# A nanobody against the ribonuclease VapC

The target was a VapC ribonuclease from an Armatimonadota bacterium, and the binder was a nanobody of 122 residues. All structures and binding outcomes described here came from computation, not from measurement.

Target sequence: MSQNEFILDSYAMLVFLQKEPGYGRVEALLKRAMSGEVKLHISAINMAEVQYYVIRRGRDAAKILAALEALPFRVESADSYIPAAVELKAKYGIPLPDCFAAAVAQDLKCPLVTGDREFRKLGEAVTVEWLR

Starting nanobody: QVQLQESGGGSVQAGGSLKLSCAASGRTFSTYGIGWFRQAPGQDREFVATIYPDGGTLYADSVKGRFTISRDNAKNTGYLQMNSLKPEDTAVYYCAAADLGSSEYPFLYLYWGQGTQVTVSS

Residues are numbered sequentially along each chain, not by an antibody scheme.

The starting design lay against a largely helical face of the target, with CDR3 supplying much of the contact. In that loop, Tyr105 rested on the target's Leu17 and Ile64, Pro106 on Lys19, and Phe107 on Phe16, Tyr23 and Glu27. Leu108 met Leu17, Ala67 and Leu71, Leu110 met Lys63 and Ile64, and Glu104 formed a salt bridge with Arg59.

Outside CDR3, the binder's Leu58 lay against the target's Lys31 and Met34. From the framework, Phe47 also covered Met34, Phe37 and Trp112 met Ala70, and Asp61 made a backbone-to-backbone hydrogen bond with Ser35.

## Mutant 1: L110V

With L110V, the predicted interface was worse than that of the running best, the starting design. Leu110 in CDR3 had packed against the target's Lys63 and Ile64, whereas valine only grazed these and Ala67. The binder's Glu104 gained a salt bridge, and Tyr105 a hydrogen bond, with the target's Arg57, but these apparently did not make up for the shorter reach.

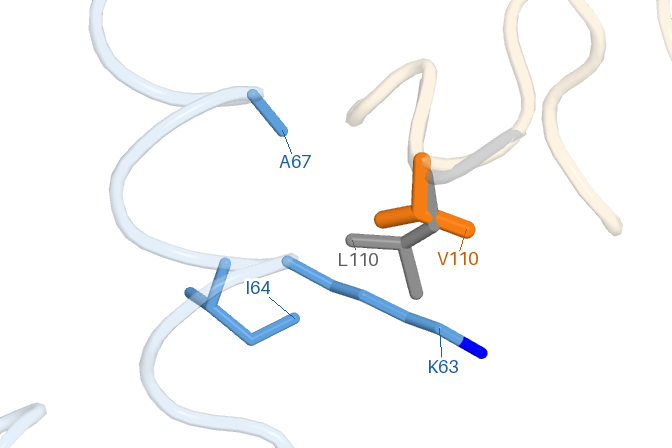
L110V beside the target's Lys63, Ile64 and Ala67, with the old side chain gray, the new one orange and target residues blue. Each close-up shows one of several predicted models, with close polar atoms joined by dashes; only those that persist from model to model count as bonds in the text.

## Mutant 2: P106V

Provided P106V was present, the binder's hold was predicted to loosen. Valine kept this CDR3 position's contact with the target's Lys19 and added one with Tyr23, so the contacts did not explain the loss. Proline restricts the backbone, and may have helped to shape the loop.

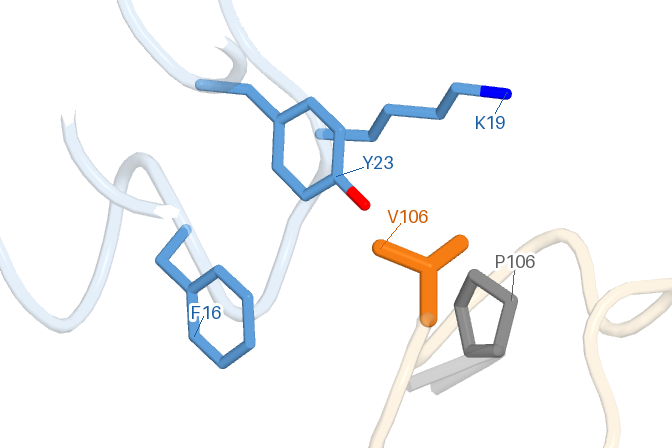
P106V with the target's Phe16, Lys19 and Tyr23.

## Mutant 3: L58Y

With L58Y in place, the binder appeared in the prediction to fall far below the running best. Leu58 in CDR2 had lain against the target's Lys31 and Met34, and the mutant could not be placed with confidence. A long, rigid phenol ring may not fit where a compact aliphatic group did.

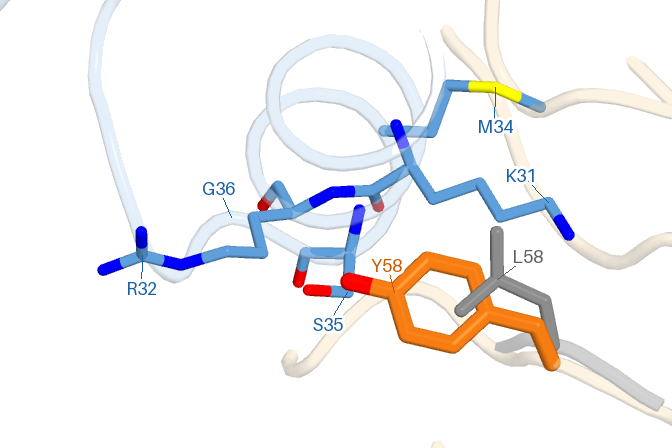
L58Y laid onto the earlier pose, near the target's Lys31, Met34 and Ser35.

## Mutant 4: L108I

The predicted effect of L108I on affinity was strongly detrimental. Leu108 in CDR3 had occupied a nonpolar patch formed by the target's Leu17, Ala67 and Leu71, and no reliable complex emerged with isoleucine. The two isomers differ in where they branch, which suggested that shape mattered here as well as hydrophobicity.

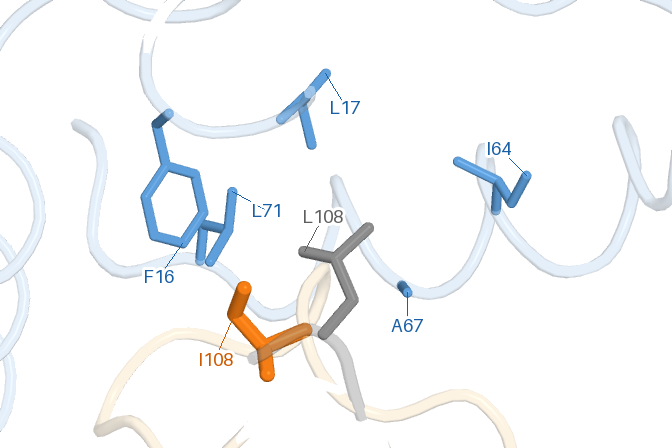
L108I laid onto the earlier pose, among the target's Leu17, Ala67 and Leu71.

## Mutant 5: F107L

Carrying F107L, the binder was expected to bind much less strongly. The Phe107 ring in CDR3 had contacted the target's Phe16, Tyr23 and Glu27, while the mutant's position was uncertain. Leucine is also nonpolar, but probably could not replace a broad, flat face against aromatic neighbours.

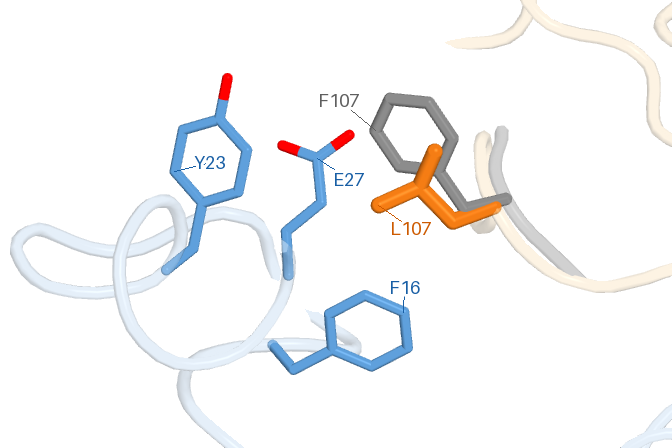
F107L with the target's Phe16, Tyr23 and Glu27.

## Mutant 6: F107R

For the F107R mutant, binding was expected to drop sharply relative to the running best. Arginine might in principle have paired with the target's Glu27 or stacked on Phe16 or Tyr23, but no dependable pose was found. A flexible, charged chain seemed a poor substitute for the ring.

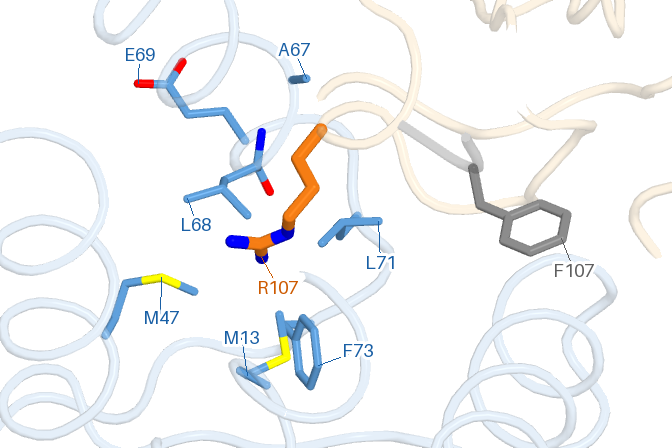
F107R laid onto the earlier pose, with target residues including Met13, Met47, Leu68 and Phe73.

## Mutant 7: Y52H

The interface computed for Y52H was far worse than that of the running best. Tyr52 in CDR2 had only brushed the target's Lys31, yet the smaller, more polar histidine left the binding mode unresolved. So light a contact could not account for the result, and the tyrosine may have supported the binder's own loops.

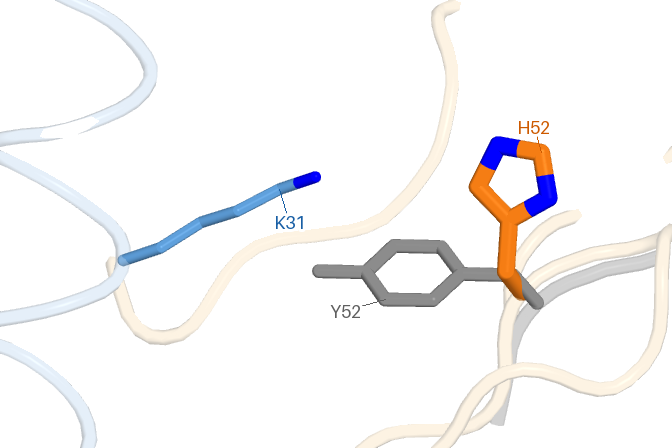
Y52H laid onto the earlier pose, beside the target's Lys31.

## Mutant 8: Y105L

With Y105L present, the modelled hold on the target loosened greatly. Tyr105 in CDR3 had rested on the target's Leu17 and Ile64, and the mutant had no trustworthy placement. Leucine matched those partners in chemistry, so its particular shape may have been the difficulty.

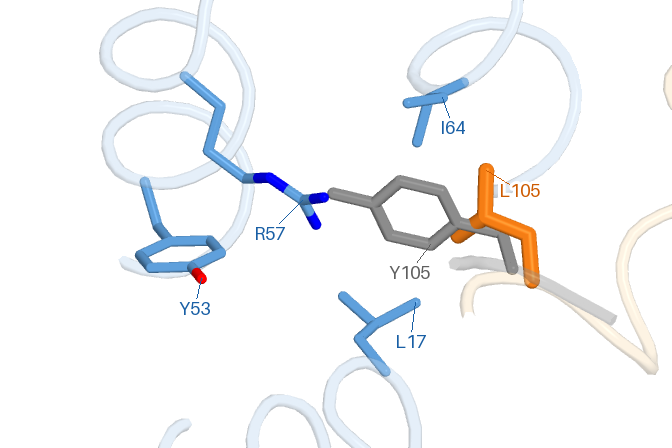
Y105L with the target's Leu17, Tyr53, Arg57 and Ile64.

## Mutant 9: Y111L

Once Y111L was in place, the binder was predicted to underperform the running best by a wide margin. Tyr111, at the end of CDR3, had made only glancing contact with the target's Lys63, but with leucine the complex could not be modelled confidently. The contacts offered little explanation, although the ring may have braced the base of the loop.

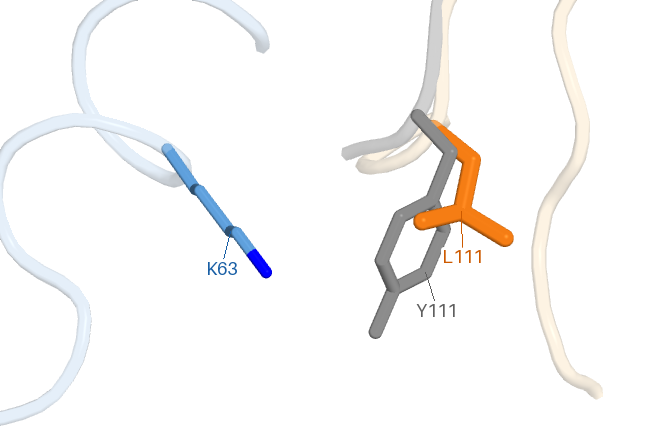
Y111L beside the target's Lys63.

## Mutant 10: L110F

The expected effect of L110F on affinity was severely detrimental. Leucine's packing on the target's Lys63 and Ile64 gave way to an uncertain pose. Since the smaller valine had also lost ground, this site seemed to suit a side chain of intermediate size.

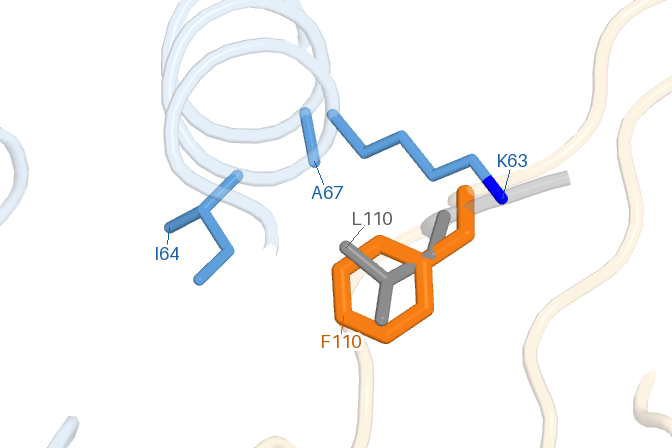
L110F with the target's Lys63, Ile64 and Ala67.

## Mutant 11: L108M

Mutated by L108M, the binder was predicted to bind far less strongly. Methionine is flexible and similar to leucine in volume, yet it gave no credible arrangement against the target's Leu17, Ala67 and Leu71. Together with the isoleucine result, this pointed to a preference for leucine's forked tip.

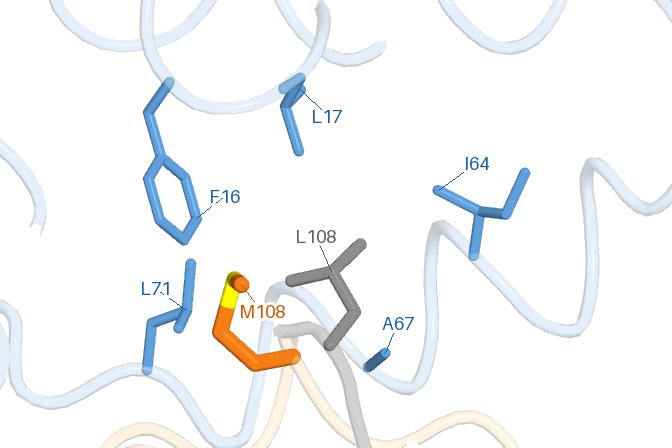
L108M laid onto the earlier pose, among the target's Leu17, Ala67 and Leu71.

## Mutant 12: Y109F

For the Y109F mutant, binding was expected to increase relative to the running best. Both rings at this CDR3 position only skimmed the target's Met34 and Ala67, so no new contact explained the gain. Removing the hydroxyl may have eased the cost of placing a polar group in nonpolar surroundings. The mutant became the running best.

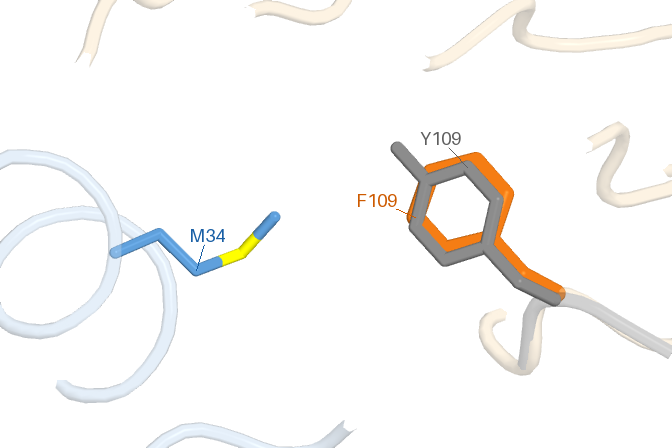
Y109F beside the target's Met34.

## Mutant 13: L58Y

Tried on the design carrying Y109F, L58Y gave a far poorer predicted interface than the running best. Leucine had again been lying on the target's Lys31 and Met34, and tyrosine again left the pose in doubt. The change in CDR3 had apparently done nothing to accommodate a ring here.

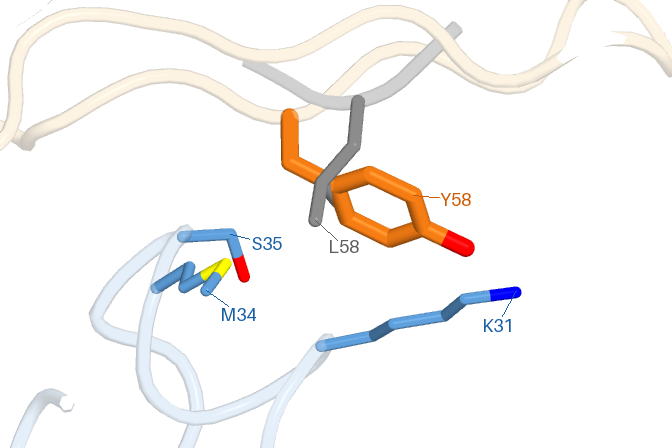
L58Y with the target's Lys31, Met34 and Ser35.

## Mutant 14: Y105V

Provided Y105V was present, the binder's hold was predicted to tighten. Tyrosine had contacted the target's Leu17 and Ile64. Valine kept Leu17, left Ile64, and settled against Phe16, Lys19 and Tyr23. Elsewhere, the binder's Phe107 lost contact with the target's Phe16, and Tyr52 with Lys31.

These shifts suggested that the loop had reseated. Given the earlier result with leucine, the gain probably came from valine's short, β-branched shape and not simply from removing the ring. Y105V joined Y109F in the running best.

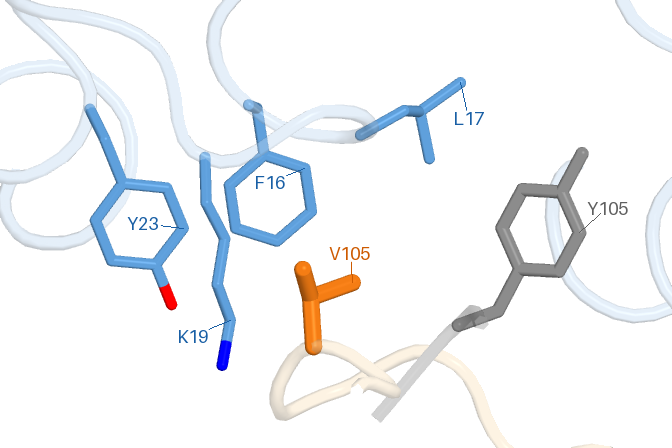
Y105V with the target's Phe16, Leu17, Lys19 and Tyr23, the old binder laid onto the new pose.

## Mutant 15: L58Y

With L58Y added to Y105V and Y109F, the binder appeared in the prediction to trail the running best badly. Leu58 now packed only on the target's Lys31, yet tyrosine still yielded no reliable complex. The same result in each background supported the inference that the ring itself was unsuitable.

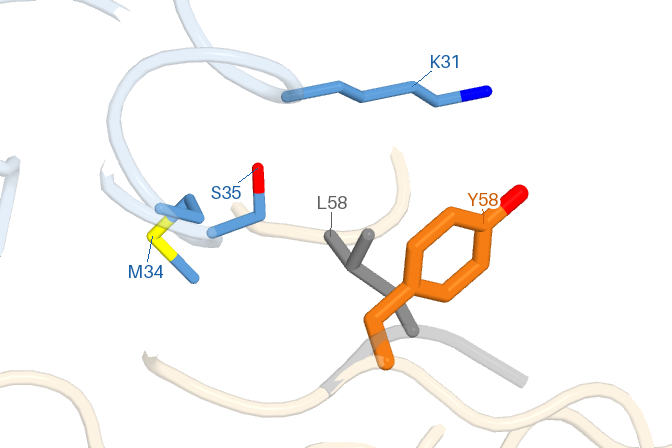
L58Y near the target's Lys31, Met34 and Ser35.

## Mutant 16: A98N

The predicted effect of A98N on affinity was beneficial. Neither alanine nor asparagine at this position, near the start of CDR3, made a lasting contact with the target, and the binder's Val105 lost its contact with the target's Tyr23. The contacts therefore did not explain the gain, though the amide may have steadied the loop through internal hydrogen bonds. A98N was carried into the running best.

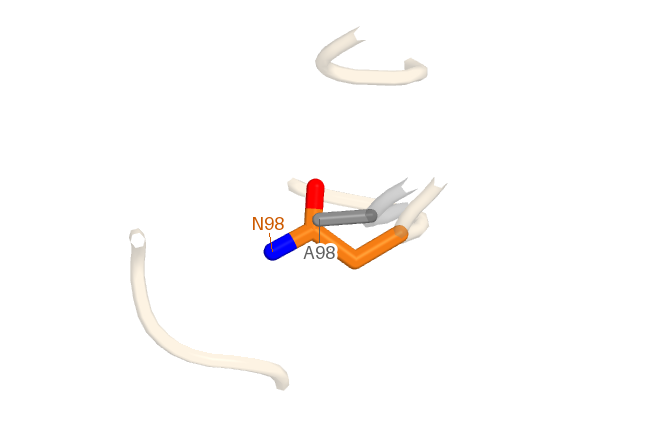
A98N, with no target residue close enough to be drawn.

## Mutant 17: F107M

Carrying F107M, the binder was expected to bind much less strongly. In the running best, Phe107 now lay on the target's Leu30, Lys31 and Met34. Methionine kept these partners and also reached Phe16, while the binder's Phe37 gained contact with Met34. Touching more residues was thus no guarantee of a better fit, and a flexible chain probably packed less firmly than the rigid ring.

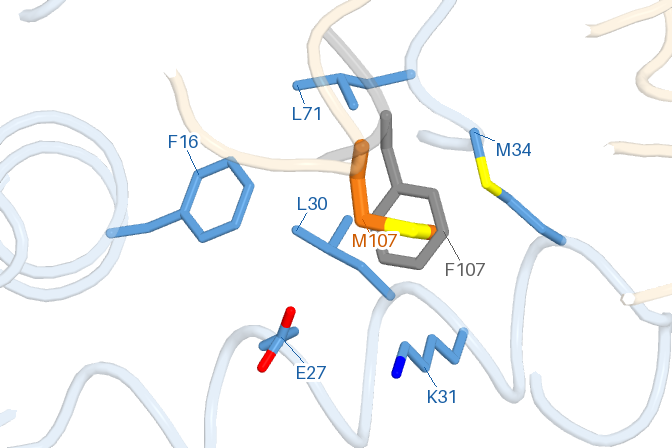
F107M with target residues including Phe16, Leu30, Lys31 and Met34.

## Mutant 18: F107D

For the F107D mutant, binding was expected to fall steeply relative to the running best. The ring's packing on the target's Leu30, Lys31 and Met34 was replaced by no well-defined pose. Despite the nearby lysine, a short carboxylate was probably costly to bury on this largely nonpolar surface.

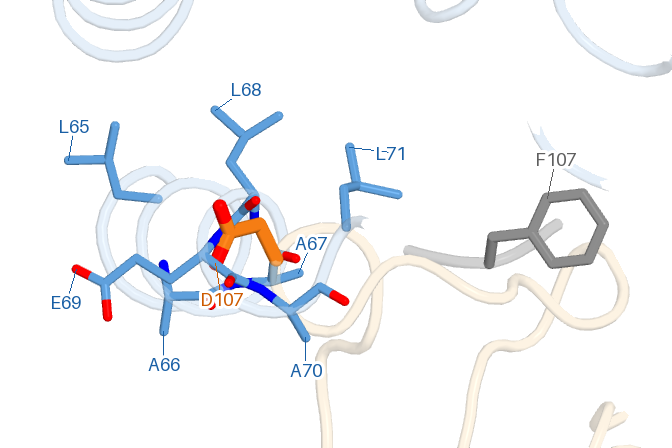
F107D laid onto the earlier pose, with the target's residues Leu65 through Leu71.

## What the target wanted from a binder

The best design overall was mutant 16, which carried A98N, Y105V and Y109F. Its interface was modelled with confidence, and it was predicted to bind far better than the starting design.

Final nanobody: QVQLQESGGGSVQAGGSLKLSCAASGRTFSTYGIGWFRQAPGQDREFVATIYPDGGTLYADSVKGRFTISRDNAKNTGYLQMNSLKPEDTAVYYCAANDLGSSEVPFLFLYWGQGTQVTVSS

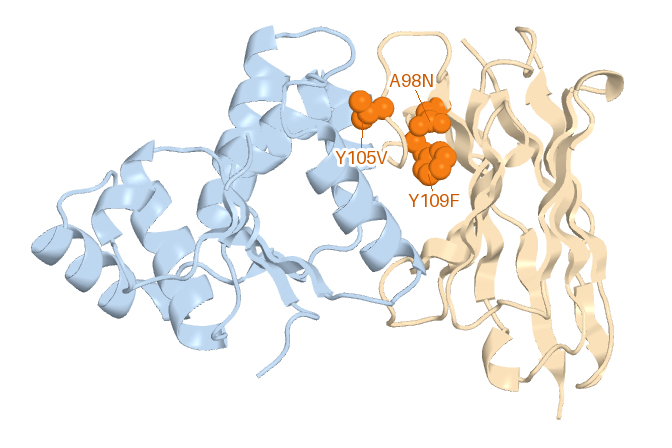
The final complex, with the target pale blue, the binder pale orange and the side chains that differ from the start as orange spheres.

The predictions favored closely fitted nonpolar side chains in CDR3. Position 105 did best with a compact valine, on the target's Phe16, Leu17 and Lys19. Position 107 called for phenylalanine's ring, on Leu30, Lys31 and Met34. Leucine was preferred at 108, on Ala67, Leu68 and Leu71, and at 110, on Lys63 and Ile64.

Around this core, the predictions favored keeping the binder's Leu58 against the target's Lys31 and Met34, and Tyr111 against Lys63. The framework contacts of Phe37 and Trp112 with Ala70, Phe47 with Met34, and Asp61 with Ser35 persisted, but were never tested by mutation. Phe109, Asn98, Pro106 and Tyr52 were each preferred to the one alternative compared, despite little or no direct contact in the final complex, perhaps through effects on the binder's own structure.

The predictions disfavored charged or non-aromatic replacements at 107, larger rings at 58 and 110, a shorter chain at 110, and leucine at 105 or 111. Even isoleucine or methionine at 108 was poorly tolerated. On this surface, the exact shape of a side chain appeared to count for more than hydrophobicity alone.